Side-chain replacements in a nanobody designed against a 2Fe-2S ferredoxin

Target, a 2Fe-2S ferredoxin from Pseudomonadota (possibly one domain of it): MTVRLRAHHLLCVLTYVGKGYSAAFIANYDGIAERLRRGEDILIVSGPDDICAPLLGEPEPHCLRESAAERDRLAARDVEQLLGRPIRVGASLSLDAATLASMRAAFSAGLTREACQGCEWAGLCTTVAINTYRDTRV

Starting nanobody: EVQLVESGGGLVQPGGSLRLSCVGSGRAFRYIAVGWYRQAPGQEPEFLARILLVGSADYADSVKGRFTISRDLAKSTVYLQMDYLKPEDTAVYYCNAGGLYGRGGAWGQGTQVTVSS

Here is the predicted structure of the unmutated complex.
């Protein structure tokens, strides 16, 4: 089994604490968080991913907006520099403890957050990072 | 902006050892991937090793078991320990921060390693 994630969701999972757009979105995200915690591989995809699935039934889904694609580009650039490995559509990776720690440290330092500009969740993500990622589900 | 300075190259006999240093500046240096590469005259650049902030290191098959990458966060330095050196290890050695397989990121000036009798 492989979790399909767009690039900026690599950053979002670092701070996921069970909050999101709707109850259906949260229920889906919780399932994905459990799979990632168990060590399932990630496949980087373009456009809507496994986290987005409940939003696709809405009239103008957030995940189809141009801002989401630009966030993917910025996140891919930053995470690629951080990890020294391709973060592109078709790339595969897993979020082991060392990788998560490196990503969270860089996220706390603000080095991977250009993708967060204009995101309605950016304030929550900052709060989670300041609280040392307490209560995160990944 | 990340800036890098390599040192520790020199002339060494076959079977000998050297430790290369890559001193980095800039806040990002501590967090981003740092790698070592080498290039001999007339050859393509070769990836050797890469290290992340937390403990993870990767090596090219050609140097695995002989070379060790490490970092000292307090000194902003990444090291390449090279043991059991062979004449074919002769090259200019470069460190790179934030690049992908020698493309992009910040580069040092290089340090020459020559393995010869």
């Amino acid at each position: 089994m492989t979790v399909r994630l767009r690039a900026h969701h690599l950053l979002c999972v670092l701070t996921y604490v069970g909050k999101g757009y709707s109850a259906a979105f949260i229920a889906n995200y919780d399932g994905i968080a459990e799979r990632l915690r168990r060590g399932e591989d990630i496949l980087i995809v373009s456009g809507p991913d496994d986290i987005c699935a409940p939003l696709l039934g809405e009239p103008e889904p957030h995940c189809l907006r141009e801002s989401a694609a630009e966030r993917d580009r910025l996140a891919a650039r930053d995470v690629e520099q951080l990890l020294g490995r391709p973060i592109r559509v078709g790339a595969s990776l897993s979020l082991d403890a060392a990788t998560l720690a490196s990503m969270r440290a860089a996220f706390s330092a603000g080095l991977t957050r250009e993708a967060c500009q204009g995101c309605e969740w950016a304030g929550l993500c900052t709060t989670v990072a300041i609280n040392t990622y307490r209560d995160t589900r990944v | 902006e990340v800036q890098l300075v390599e040192s520790g190259g020199g002339l060494v006999q076959p079977g000998g050892s050297l430790r290369l240093s890559c001193v980095g500046s800039g806040r990002a240096f501590r967090y981003i991937a740092v790698g070592w590469y080498r290039q001999a005259p007339g050859q393509e650049p070769e990836f050797l090793a890469r290290i992340l902030l937390v403990g993870s290191a990767d090596y090219a098959d050609s140097v695995k078991g002989r070379f060790t990458i490490s970092r000292d966060l307090a000194k902003s330095t990444v090291y390449l320990q090279m043991d059991y050196l062979k004449p074919e290890d002769t090259a200019v050695y470069y460190c790179n921060a934030g690049g992908l397989y020698g493309r992009g990121g910040a580069w040092g000036q290089g340090t020459q390693v020559t393995v010869s009798s």

The target site comprised helical residues Glu80 to Leu83, the Gly84 to Pro86 loop, a helical face from Ala98 to Ala109, and loop residue Leu111. Numbering is sequential along each chain and follows no antibody scheme. All structures and outcomes came from a predictive model rather than measurement, and real binding may differ. Each mutant was built on, and compared with, the best design so far.

With p.Gly55Thr in CDR2, predicted binding was reduced. Gly55 had no stable contact with the target, and the mutant could not be placed reliably, so the contacts did not explain the loss. Glycine may allow a backbone shape that threonine resists.

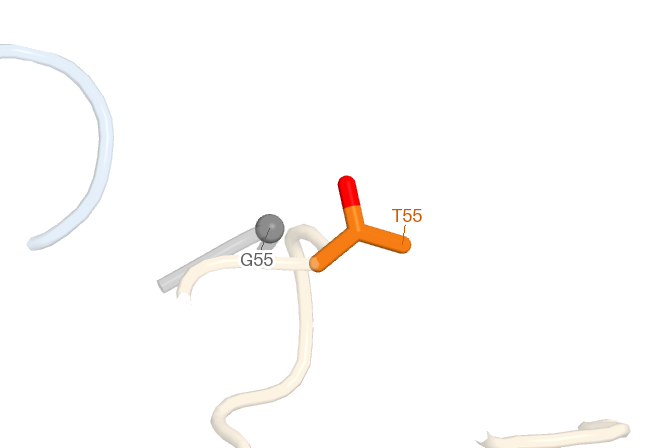
Close-up of p.Gly55Thr, with the old side chain gray and the new one orange; target residues, blue elsewhere, were too distant to draw. Here and below, any dashes link polar atoms that lie close in one sampled model; the text follows the consensus of the predictions, so the two can differ.

The CDR2 replacement p.Leu53Ile was predicted to diminish binding sharply. Leu53 only grazed target Ser102 and Ala105, yet its isomer left the binding mode uncertain. Branching closer to the backbone may have disturbed the loop.

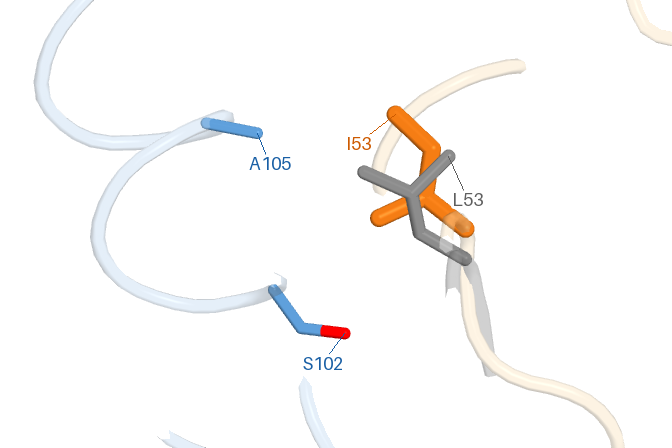
The p.Leu53Ile replacement beside target Ser102 and Ala105.

In CDR3, p.Tyr101Phe left predicted binding essentially unchanged and was not kept. Tyr101 rested against target Pro86, whereas phenylalanine made no lasting contact, suggesting that this interaction contributed little.

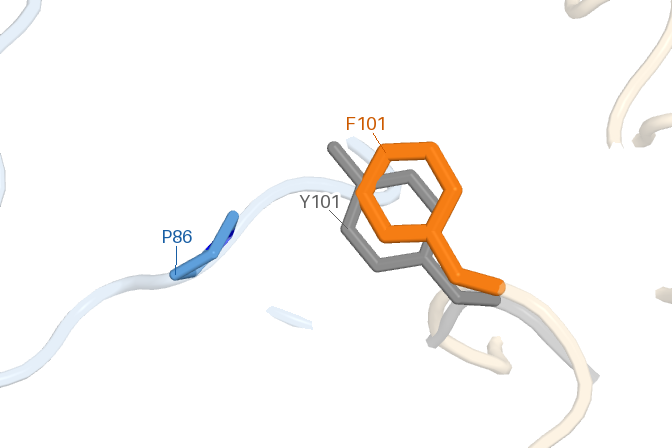
The p.Tyr101Phe replacement with target Pro86.

The modelled interface improved with p.Ile32Leu in CDR1, and this mutant became the best design so far. Isoleucine had contacted target Gln81 and Leu82, while leucine retained only Gln81. Added contact therefore did not explain the gain; leucine may have better suited the local backbone.

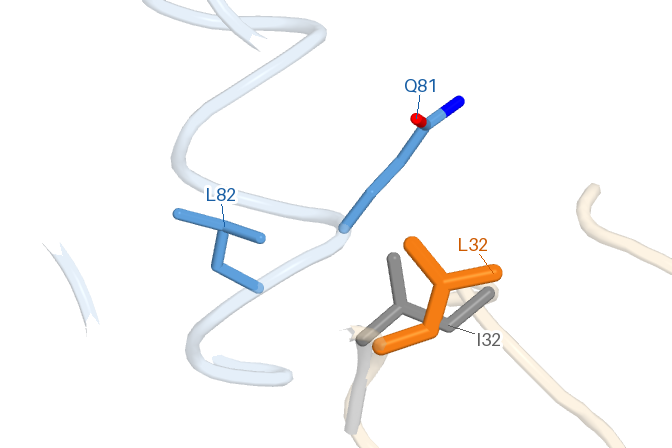
Close-up of p.Ile32Leu with target Gln81 and Leu82.

Predicted binding was greatly reduced by p.Gly98Leu in CDR3. Gly98 had just brushed target Gln81, and no dependable complex emerged with leucine. There may have been too little room for a bulky side chain.

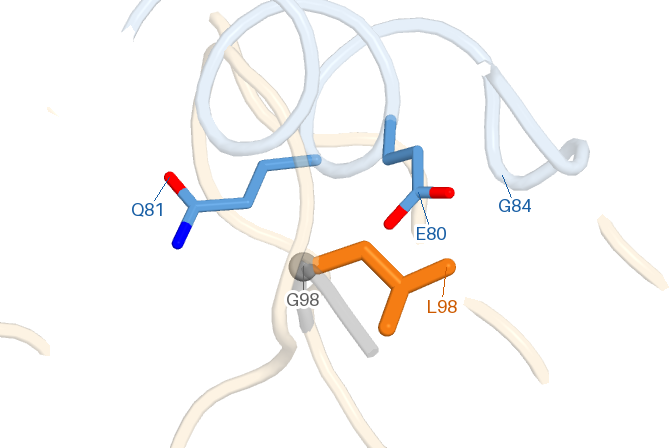
The p.Gly98Leu mutant laid onto the earlier design's pose, with target Glu80, Gln81 and Gly84.

With p.Leu52Phe in CDR2, the modelled interface deteriorated severely. Leu52 had made a hydrophobic contact with target Leu83, but the mutant had no well-defined placement. Although also hydrophobic, the rigid ring was probably the wrong size or shape.

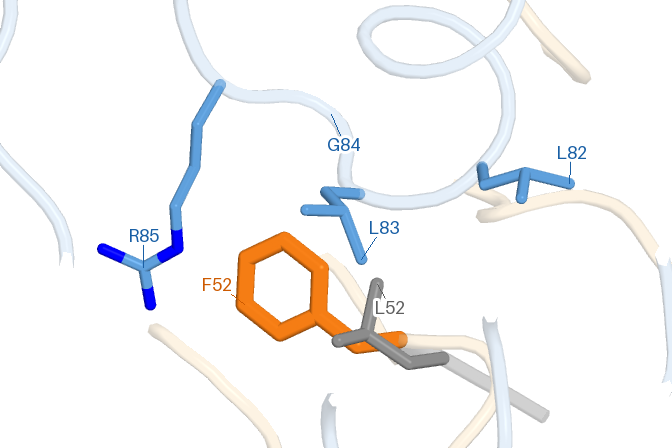
The p.Leu52Phe mutant laid onto the earlier design's pose, with target Leu82 to Arg85.

The replacement p.Gly98Tyr was predicted to diminish binding strongly. Glycine's marginal contact with target Gln81 gave way to an uncertain complex, as it had with leucine, again consistent with crowding.

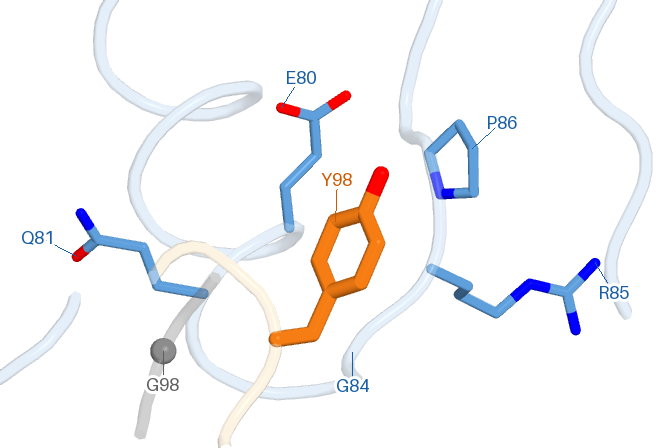
Close-up of p.Gly98Tyr with target Glu80, Gln81 and Gly84 to Pro86.

In CDR1, p.Arg27Glu reduced predicted binding. Arg27 had hydrogen-bonded to the backbone of target Ala109, whereas glutamate held no persistent contact. Arginine can donate a hydrogen bond to a backbone carbonyl and a carboxylate cannot, which plausibly accounted for the loss.

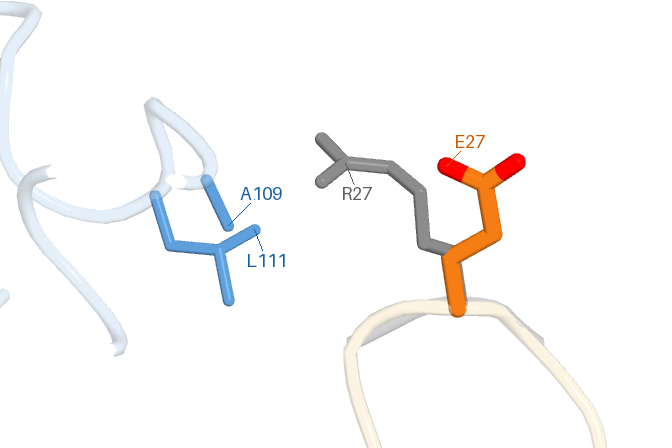
The p.Arg27Glu replacement with target Ala109 and Leu111.

The CDR2 mutant p.Arg50Tyr showed a large reduction in predicted binding. Arg50 had lain against target Gly84 and hydrogen-bonded to its backbone, close to the like charge of target Arg85. Tyrosine removed that potential repulsion, but the nanobody could no longer be positioned reliably, perhaps because the ring fitted poorly against the loop.

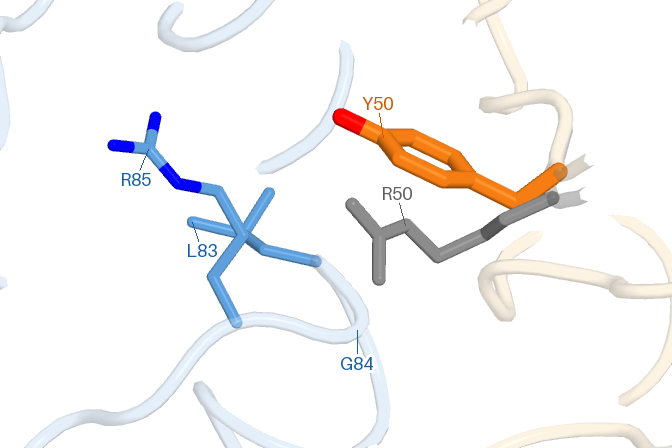
Close-up of p.Arg50Tyr with target Leu83, Gly84 and Arg85.

Predicted binding was about the same after p.Ala33Ser in CDR1, so alanine stayed. Both residues touched target Leu83 and formed backbone-to-backbone hydrogen bonds with Gln81 and Leu82. Serine added hydrogen bonds to the target backbone at Gln81 and Gly84, but these may only have repaid the cost of removing water from its hydroxyl.

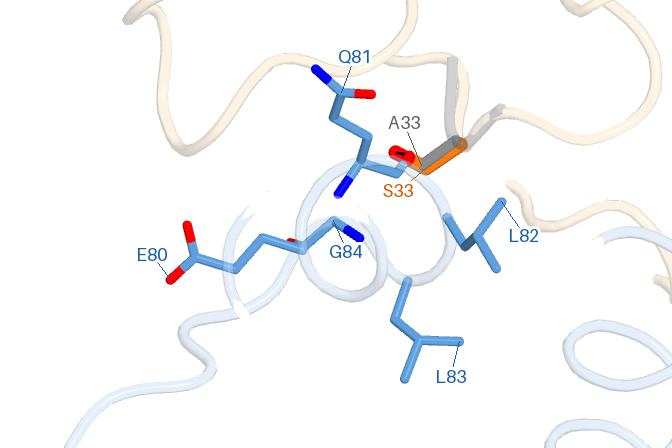
The p.Ala33Ser replacement with target Glu80 to Gly84.

At the same position, p.Ala33Tyr made the modelled interface deteriorate markedly. Alanine's close pairing with target Gln81 and Leu82 was replaced by a poorly defined complex. Where the two backbones met, there was apparently space for alanine or serine but not for a ring.

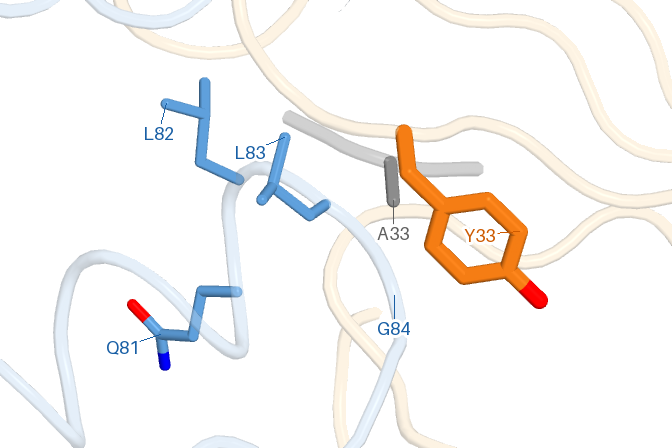
The p.Ala33Tyr replacement with target Gln81 to Gly84.

The replacement p.Leu52Ile was predicted to boost binding and was carried forward alongside Leu32. Isoleucine lay against target Leu83 just as leucine had, so the contacts alone gave no explanation. Together with the phenylalanine result, this suggested that side-chain shape mattered beyond hydrophobicity.

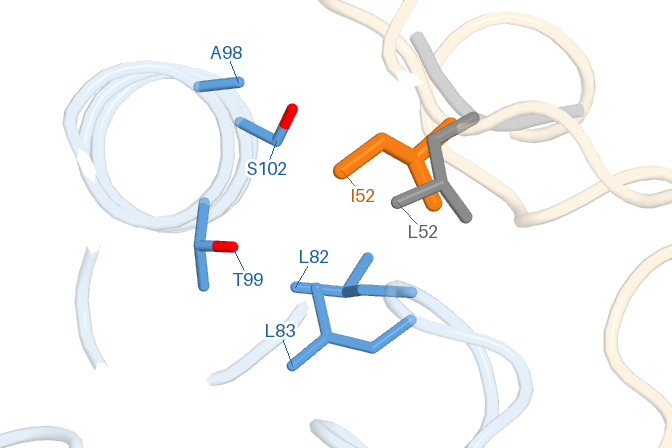
Close-up of p.Leu52Ile with target Leu82, Leu83, Ala98, Thr99 and Ser102.

On this background, p.Arg50Leu left predicted binding roughly level and was not adopted. Arg50 had now been hydrogen-bonded to the backbone of target Leu83 while contacting Gly84 and Arg85. Leucine kept only the Gly84 contact, and relief of repulsion from Arg85 may have offset the lost interactions.

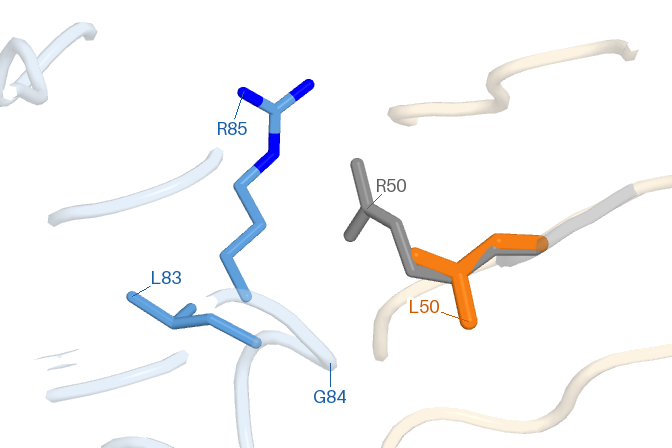
The p.Arg50Leu replacement with target Leu83, Gly84 and Arg85.

With p.Arg50Glu, predicted binding was sharply reduced. Glutamate might have paired with target Arg85, but no credible arrangement replaced arginine's contacts with Leu83 to Arg85. A carboxylate near backbone carbonyls may have been unfavorable where arginine and neutral leucine were tolerated.

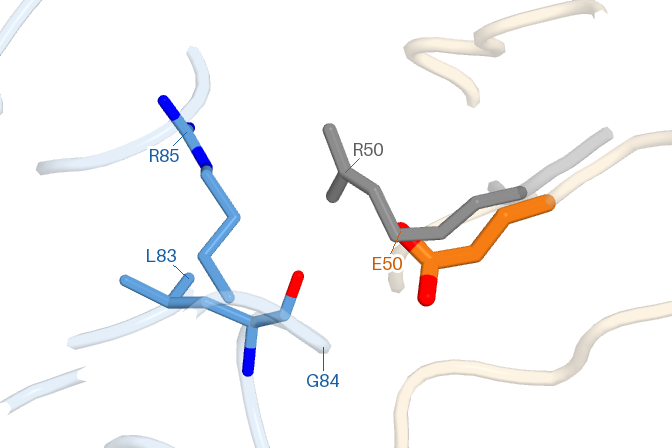
Close-up of p.Arg50Glu with target Leu83, Gly84 and Arg85.

In CDR2, p.Val54Tyr improved the modelled interface and joined Leu32 and Ile52 in the best design so far. Like valine, tyrosine contacted target Ala98, Ala101 and Ser102, and its backbone hydrogen-bonded to Ser102. The broad ring probably covered these small helical residues more fully. The gain came although nanobody Arg50 lost its packing against target Arg85.

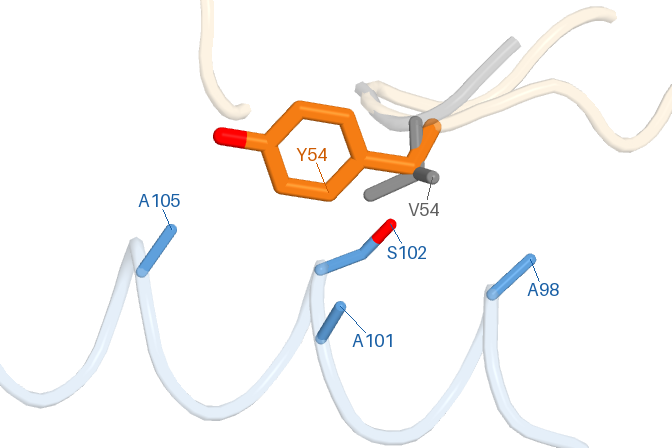
The p.Val54Tyr replacement with target Ala98, Ala101, Ser102 and Ala105.

Repeated on the updated design, p.Gly98Tyr greatly reduced predicted binding and was discarded. This time tyrosine settled against target Gln81, which glycine had scarcely reached, but nanobody Arg27 lost its hydrogen bond to the target Ala109 backbone. Accommodating the ring may have shifted the nanobody at the expense of its fit elsewhere.

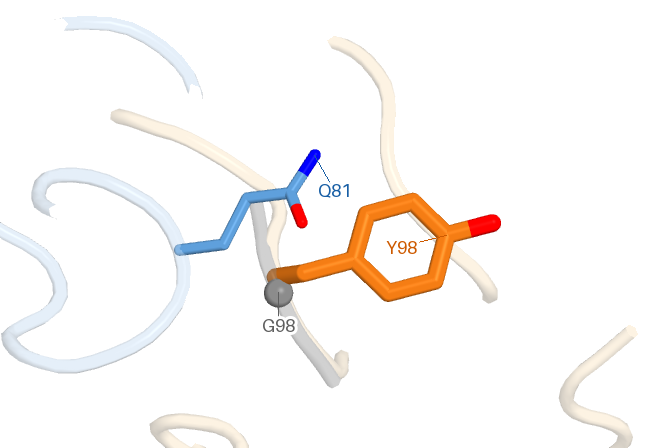
Close-up of p.Gly98Tyr with target Gln81.

The best design overall combined p.Ile32Leu, p.Leu52Ile and p.Val54Tyr. Its predicted binding was greatly improved over the start, and its interface was modelled with confidence.

Final nanobody: EVQLVESGGGLVQPGGSLRLSCVGSGRAFRYLAVGWYRQAPGQEPEFLARIILYGSADYADSVKGRFTISRDLAKSTVYLQMDYLKPEDTAVYYCNAGGLYGRGGAWGQGTQVTVSS

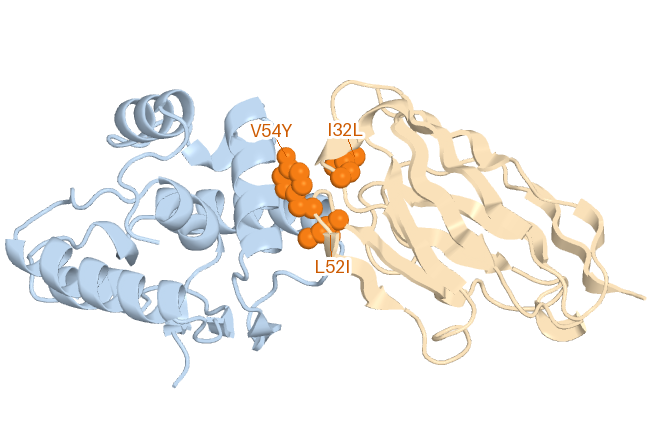
The whole final complex, with the target pale blue, the nanobody pale orange and the side chains that differ from the start as orange spheres.

Overall, the predictions favored a binder that paired its backbone at position 33 with target Gln81 and Leu82 and surrounded that pairing with well-shaped hydrophobic side chains. These were leucine at 32 against target Gln81 and isoleucine at 52 against target Leu83. On the target's alanine-rich helix, they favored tyrosine at 54, leucine at 53, and arginine at 27 to reach the Ala109 backbone. Nanobody Ala28, Tyr31 and Leu100 also supplied contacts but were never varied. Position 50 accepted arginine or leucine, position 33 alanine or serine, and position 101 tyrosine or phenylalanine. The predictions favored keeping glycine at 55 and 98, and avoiding aromatic rings at 33, 50 and 52, isoleucine at 53, and glutamate at 27 and 50.